The target is cyclopropane-fatty-acyl-phospholipid synthase from Streptomyces laurentii: MARIEDGKAYGYGKLHAAFRMMEALAVGKGELAEPSPRKATINQPRREVVALLRDTSEYILLAREKGGDRAKAAAQLYAEIAELIAPEPMYAKNPTADEKAAFEQGYEDQMARYRDRWGGLASV

The starting design is a 65-residue minibinder: DKSEEREMRLYREFAKLLLDFLFNGTSKEEFEKKVKDLVRKAISEGLGEPADFIEEIFEIVMKRF

Predicted starting complex, target first:
Amino acid sequence: MARIEDGKAYGYGKLHAAFRMMEALAVGKGELAEPSPRKATINQPRREVVALLRDTSEYILLAREKGGDRAKAAAQLYAEIAELIAPEPMYAKNPTADEKAAFEQGYEDQMARYRDRWGGLASV
Amino acid sequence: DKSEEREMRLYREFAKLLLDFLFNGTSKEEFEKKVKDLVRKAISEGLGEPADFIEEIFEIVMKRF
Repeated sequence: MARIEDGKAYGYGKLHAAFRMMEALAVGKGELAEPSPRKATINQPRREVVALLRDTSEYILLAREKGGDRAKAAAQLYAEIAELIAPEPMYAKNPTADEKAAFEQGYEDQMARYRDRWGGLASV
Repeated sequence: DKSEEREMRLYREFAKLLLDFLFNGTSKEEFEKKVKDLVRKAISEGLGEPADFIEEIFEIVMKRF
């Protein structure tokens, strides 16, 4: 009976979208790197969060250097990333089918919100 | 897992420090002090690898300032 939006896998999907959006703000209307393999992220969420935090530290600097609306979006987005990093234990690996679906739903939901808010600043 | 919780809490705290430095006017000196304090605490809690990771990101950021 737990709602899909209440699960930890859903929150990880949202976090992954936020990381992807930070890369998009750093690149702007240019080409993004190859899409992250969501399968790897779903299967090993803690390992992938660490890798994405490293990448995001460079992307936020690039987006901030652009100034204007991109810098403002980057600040708001990074505040969201900080809040999406949940301290509670998450699934370790090999998620259930329900956890995979929740992750994908969280990613799509959050990416849709970012397209609405910042789609004019980046290619998403 | 308590170790996982401490690790994720560490990353969340570092993100907040970086946000404050980059966008909310925290001085370079205050940011350095808070990061060093956070790293020291992480090491004392047995989070050596996460602490090394945080220091690496800190150094990347400081090169730009």

The site is mostly helical. Binder helix 1 runs from the target's P87 to P89 loop, across Y78 and A82, to a patch around target I60, A74 and A75. Binder helix 3 lies along target V50, L53, R54 and L61, while the target's R46, R54, E65 and E83 form salt bridges with the binder. All structures and outcomes here come from comparing computed models, and none is measured. Each design modifies the best one so far, which I call the baseline.

The first change is I60K in binder helix 3, where the isoleucine only grazes target E58 and L61. Versus the starting design, it is predicted to bind better, so I60K enters the baseline. The lysine lightly touches target R54, S57 and E58, and binder M8 gains contact with target P87. A positive charge near E58 may help, although no salt bridge appears.

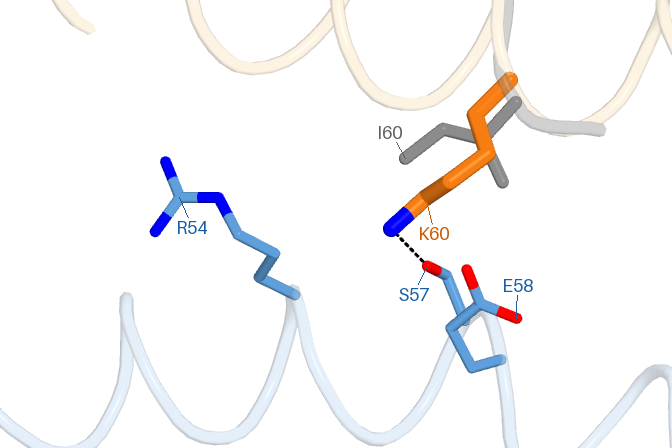
I60K beside target R54, S57 and E58, with the old side chain gray, the new one orange and target residues blue. The close-ups each come from a single predicted structure, whose polar contacts are dashed; the text follows the consensus of the predictions, so the two can differ.

F23A changes a helix 1 ring that rests against target I60, R64, A74 and A75. The prediction is a large setback, and the baseline keeps F23. Alanine manages just a faint contact with A75. A methyl group probably leaves bare most of the nonpolar surface that the ring covers.

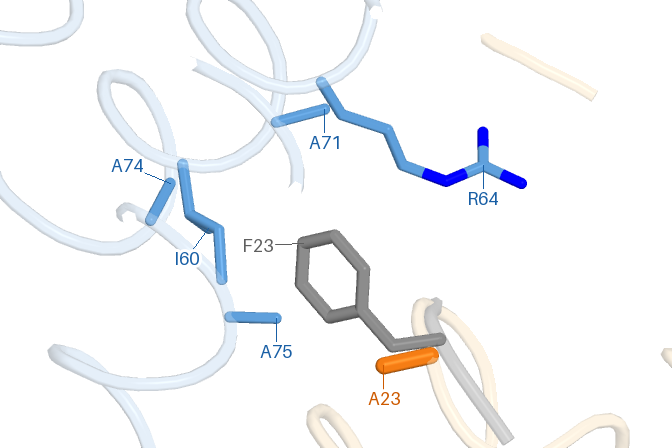
F23A with target I60, R64, A71, A74 and A75.

Y11V and F23I come together in helix 1, where the tyrosine lies on target V50 and L53 and the phenylalanine occupies the patch just described. Carrying both, the modelled complex appears far less stable than the baseline, so neither is kept. The binder has no reliable placement, which leaves no new contacts to read. Losing two aromatic rings is a plausible cause, but their shares cannot be separated.

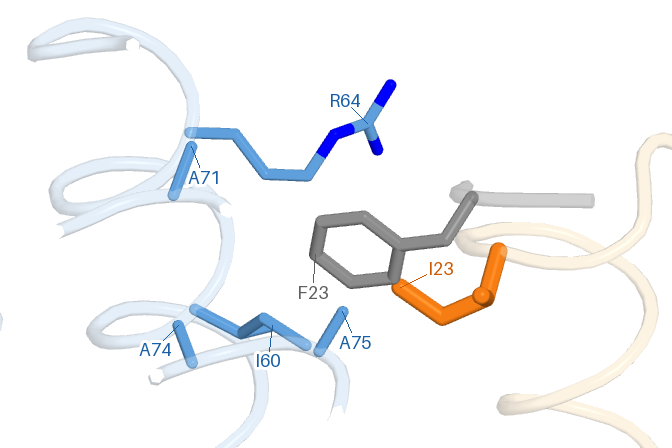
F23I with target I60, R64, A74 and A75.

Next are E4D and E56L. Binder E4, early in helix 1, contacts target P89 and forms a salt bridge with R46, while E56 in helix 3 pairs with target R54. The binder ends up with much weaker predicted binding, and both changes are dropped. Aspartate preserves the contacts of E4, but leucine finds no lasting partner, and binder M8 leaves target P87. That makes the missing R54 salt bridge the likelier culprit, though it is not isolated here.

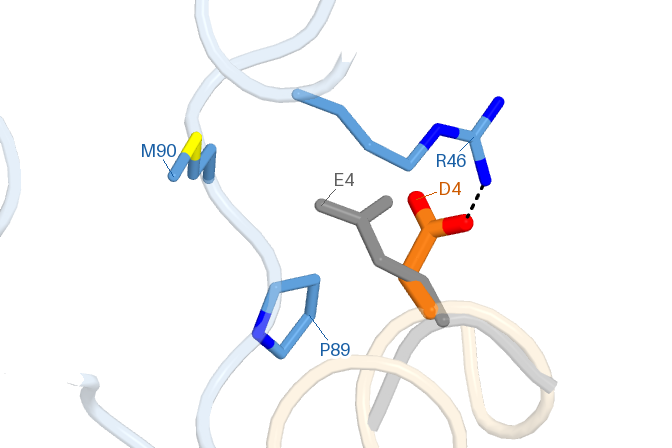
E4D with target R46, P89 and M90.

F53W enlarges a helix 3 ring that sits against target V50, L53 and R54. This variant is expected to associate far less readily than the baseline, so F53 stays. Tryptophan retains only V50, and binder E5 loses target P87. The bigger ring presumably cannot settle into the same space, so it reaches less of the target despite its size.

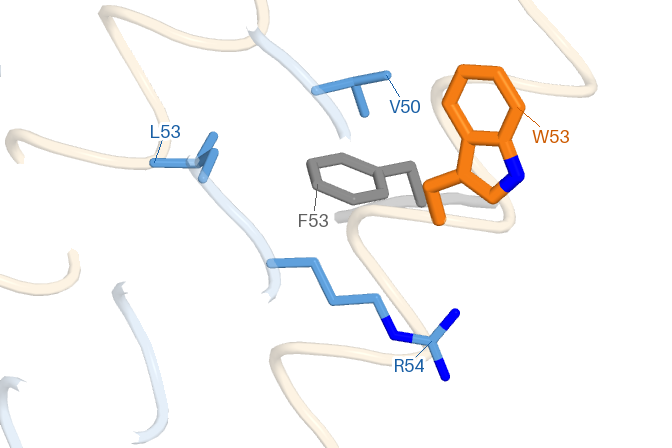
F53W with target V50, L53 and R54.

K16N and L19V both fall in helix 1. The lysine brushes target A82 and E83, and the leucine covers target A75, Y78 and A79. Against the baseline, the pair is computed to bind worse and is set aside. N16 just reaches A82, V19 keeps only Y78, and binder K60 sits near the similarly charged target R54. Valine's branching close to the backbone may suit this spot poorly, but K16N could also contribute.

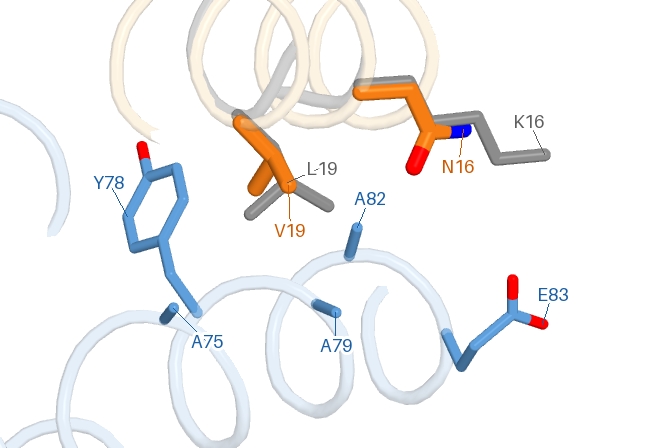
L19V and K16N with target A75, Y78, A79, A82 and E83.

Y11F and F53Y take a hydroxyl off the helix 1 ring and add one to the helix 3 ring. Both original residues contact target V50 and L53, and F53 also meets target R54. The predicted result is a large setback, and the baseline is unchanged. The model cannot place the binder with confidence, so contacts offer no explanation. The Y11 hydroxyl may be useful, or a new one at 53 may be hard to bury against nonpolar side chains.

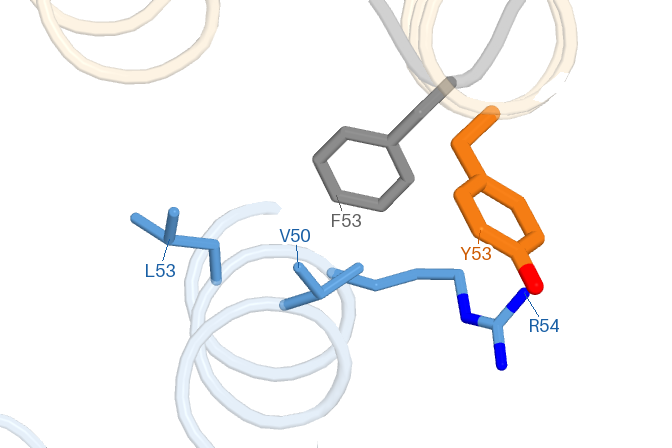
F53Y with target V50, L53 and R54.

K60Q removes the charge from the helix 3 lysine that skims target R54, S57 and E58. Carrying it, the modelled complex appears less stable than the baseline, and lysine remains. Glutamine keeps only a light touch on S57, and binder M8 loses target P87. Since lysine beats both isoleucine and glutamine, its charge or reach seems to matter more than polarity alone.

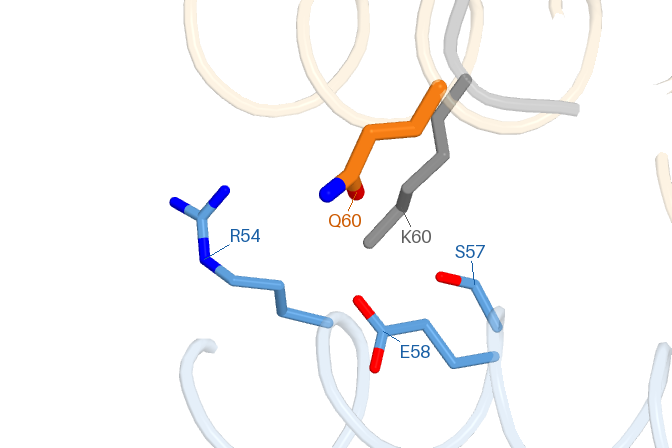
K60Q with target R54, S57 and E58.

Another design combines L19W with I57S. Binder L19 lies over target A75, Y78 and A79, and I57 in helix 3 leans on target R54. The binder ends up binding much worse in the prediction, leaving the baseline as it is. Tryptophan contacts Y78 and A79 and hydrogen bonds to the A75 backbone, while serine hardly reaches target S57. Binder F23 also loses target A74, and binder E56 loses its salt bridge to R54. Crowding at position 19, lost support at 57, or both may outweigh the new hydrogen bond.

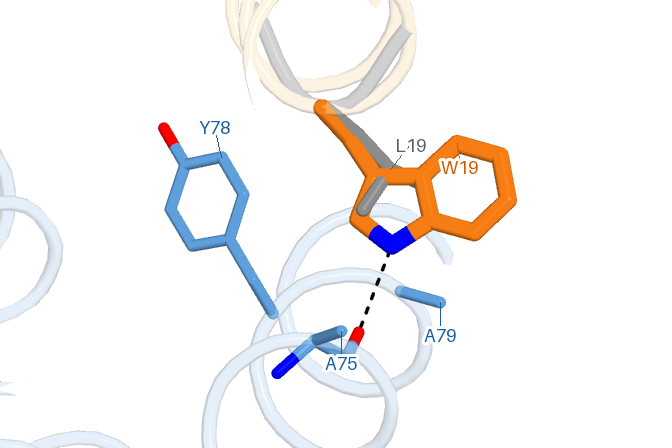
L19W with target A75, Y78 and A79.

E56P replaces the helix 3 glutamate that pairs with target R54. This variant is expected to associate far less readily than the baseline, so E56 stays. Proline makes no consistent contact with the target. The effects also reach helix 1, where binder E5 and M8 lose target P87 and binder E7 loses its salt bridge to target R46. Proline lacks both the negative charge and the backbone NH that a helix uses for hydrogen bonding, so it may distort the helix as well as remove the ion pair.

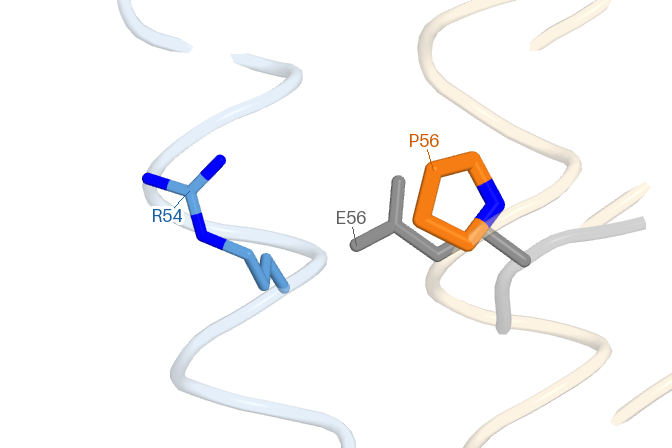
E56P with target R54.

E5A and L17I are both in helix 1. The glutamate lies against the target loop at P87, E88 and P89, while the leucine has no regular partner on the target. Versus the baseline, this design is predicted to bind better, and both changes carry forward. Alanine still contacts E88 and P89, and its neighbours rearrange. Binder E4 gains a hydrogen bond to the backbone of target M90, binder M8 trades target P87 for M90, and binder R12 moves its hydrogen bond from the backbone of target A82 to that of E83. Removing a negative charge beside target E88 is a reasonable explanation, though L17I could be acting through the binder's own fold.

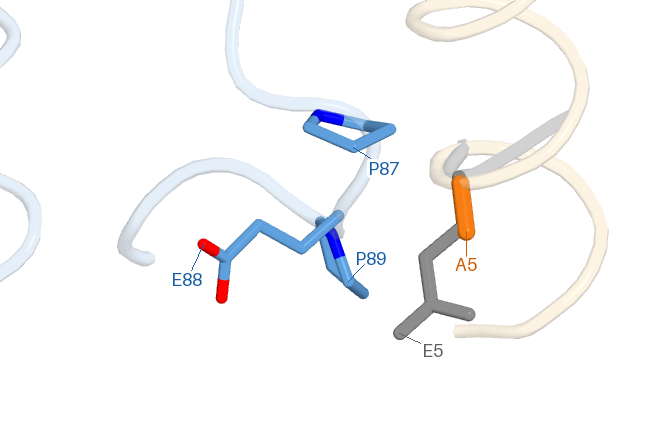
E5A with target P87, E88 and P89.

K2L and F65V sit at opposite ends of the binder. K2 in helix 1 makes no sustained target contact, and F65 in the terminal loop rests on target R64. The computed effect is about neutral, and the baseline stays. L2 is no more engaged than the lysine, and V65 only grazes target L61 and R64. The terminal ring therefore seems much less important than F23, which also contacts that arginine.

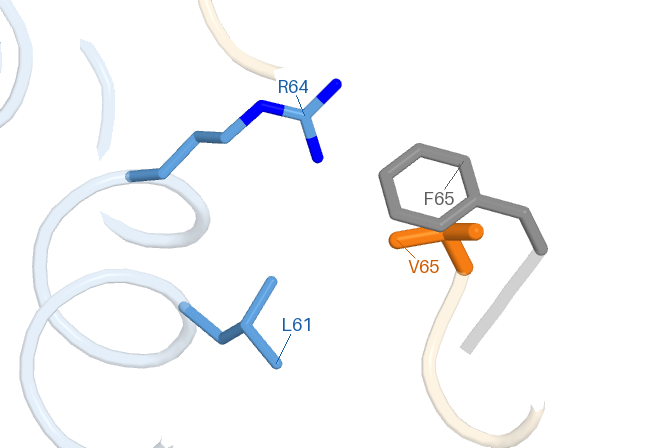
F65V with target L61 and R64.

Then come D1S and L19N. Binder D1, in the loop before helix 1, just reaches target P89, and L19 spans target A75, Y78 and A79. With both changes, the modelled complex appears about as stable as the baseline, which is retained. Serine keeps the faint P89 contact. Asparagine rests on Y78 and hydrogen bonds to the A75 backbone, which may offset the nonpolar contact it gives up. Position 19 apparently does not have to be hydrophobic.

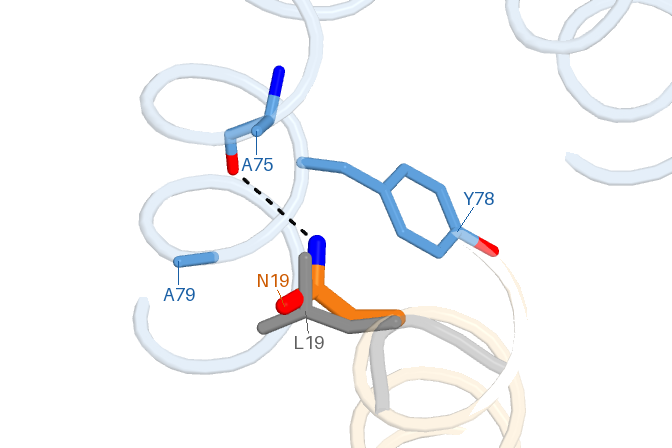
L19N with target A75, Y78 and A79.

Y11W and E49W introduce two tryptophans. Binder Y11 sits on target V50 and L53, while E49 in helix 3 has no stable contact with the target. The binder ends up with far weaker predicted binding, and neither change is adopted. W11 keeps V50 and L53 and adds target I85, and W49 also reaches V50, but binder I57 loses target R54 and S57. Two bulky rings around V50 may prop helix 3 away from the target, costing more than their added contacts supply.

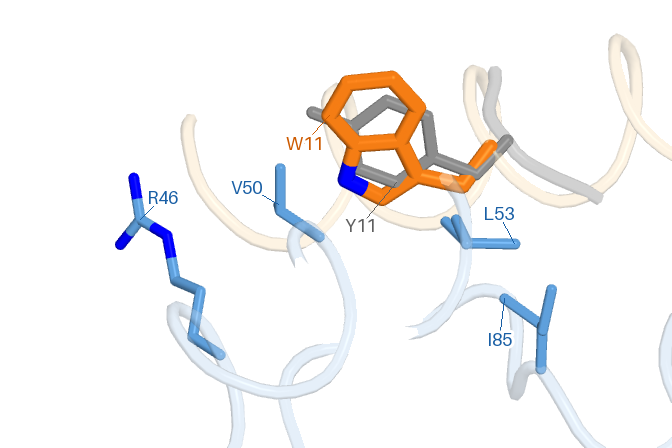
Y11W with target R46, V50, L53 and I85.

L19F, on its own, puts a ring in place of the helix 1 leucine over target A75, Y78 and A79. The variant is expected to associate much less readily than the baseline and is dropped. Phenylalanine touches the same residues, but binder F23 loses target A74, as it does in the design containing L19W. Positions 19 and 23 are one helical turn apart, so a large ring at 19 probably nudges F23 out of its best fit.

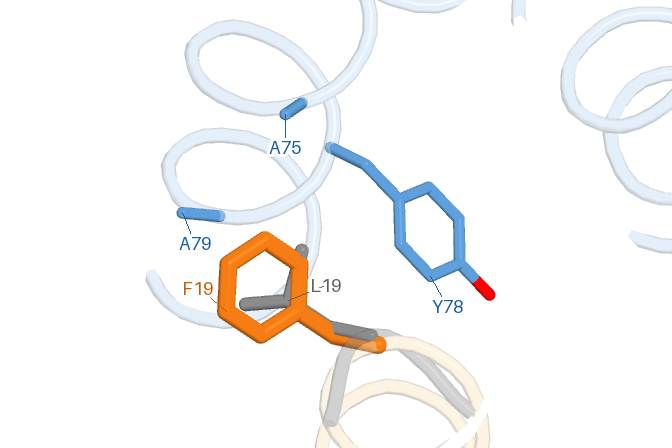
L19F with target A75, Y78 and A79.

A15V is paired with L19N, one turn along helix 1. The alanine faces target Y78 and A82, and the leucine contacts target A75, Y78 and A79. Versus the baseline, the pair is predicted to bind better, and both changes are kept. Valine holds Y78 and A82, while asparagine contacts only Y78, this time without the A75 hydrogen bond. Binder K16 settles against A82, and binder R12 loses target P87. Since L19N is about neutral alongside D1S, valine may be filling spare room beside Y78 and A82. However, A15V is never tested alone, so the gain may need both changes.

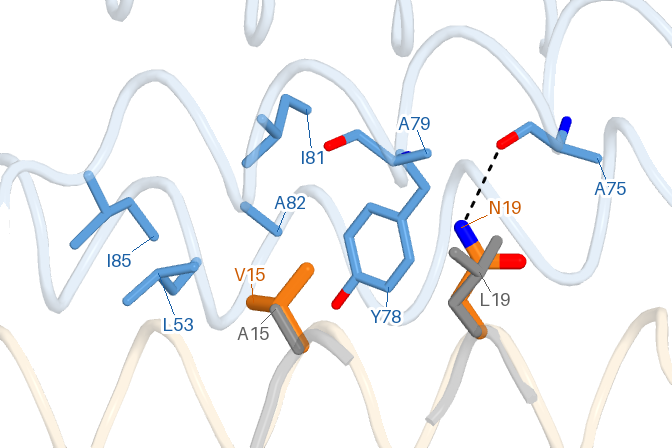
A15V and L19N with target A75, Y78, A79, I81 and A82.

The best design overall carries E5A, A15V, L17I, L19N and I60K. It is predicted to bind far better than the start, and its interface is modelled with confidence.

Its sequence is: DKSEAREMRLYREFVKILNDFLFNGTSKEEFEKKVKDLVRKAISEGLGEPADFIEEIFEKVMKRF

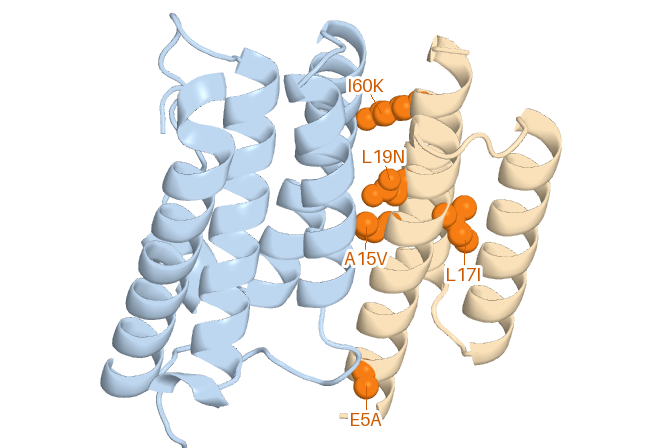
The whole final complex, with the target pale blue, the binder pale orange and the side chains that differ from the start as orange spheres.

For this target, the predictions favor a binder built around three aromatic side chains: Y11 and F53 on target V50 and L53, and F23 on target I60, R64, A74 and A75. Every design that alters one of them fares far worse, although Y11 is only ever changed with a second residue. Between these two patches, modest side chains suit the surface around target Y78, with valine at binder 15 and asparagine at 19 the best combination tried and leucine also acceptable at 19.

Around that core, the predictions favor glutamate at binder 56 to pair with target R54, and lysine at 60 near target E58. The best design also has binder I57 against target R54, salt bridges from binder E7, R12 and R64 to target R46, E83 and E58 respectively, and a small uncharged residue at 5 beside target E88. The binder's two ends look tolerant of change. What the models suggest avoiding is a smaller side chain at 23, a larger ring at 53, an aromatic at 19, added bulk around target V50, and replacing the acid at 56, particularly with a helix-breaking proline.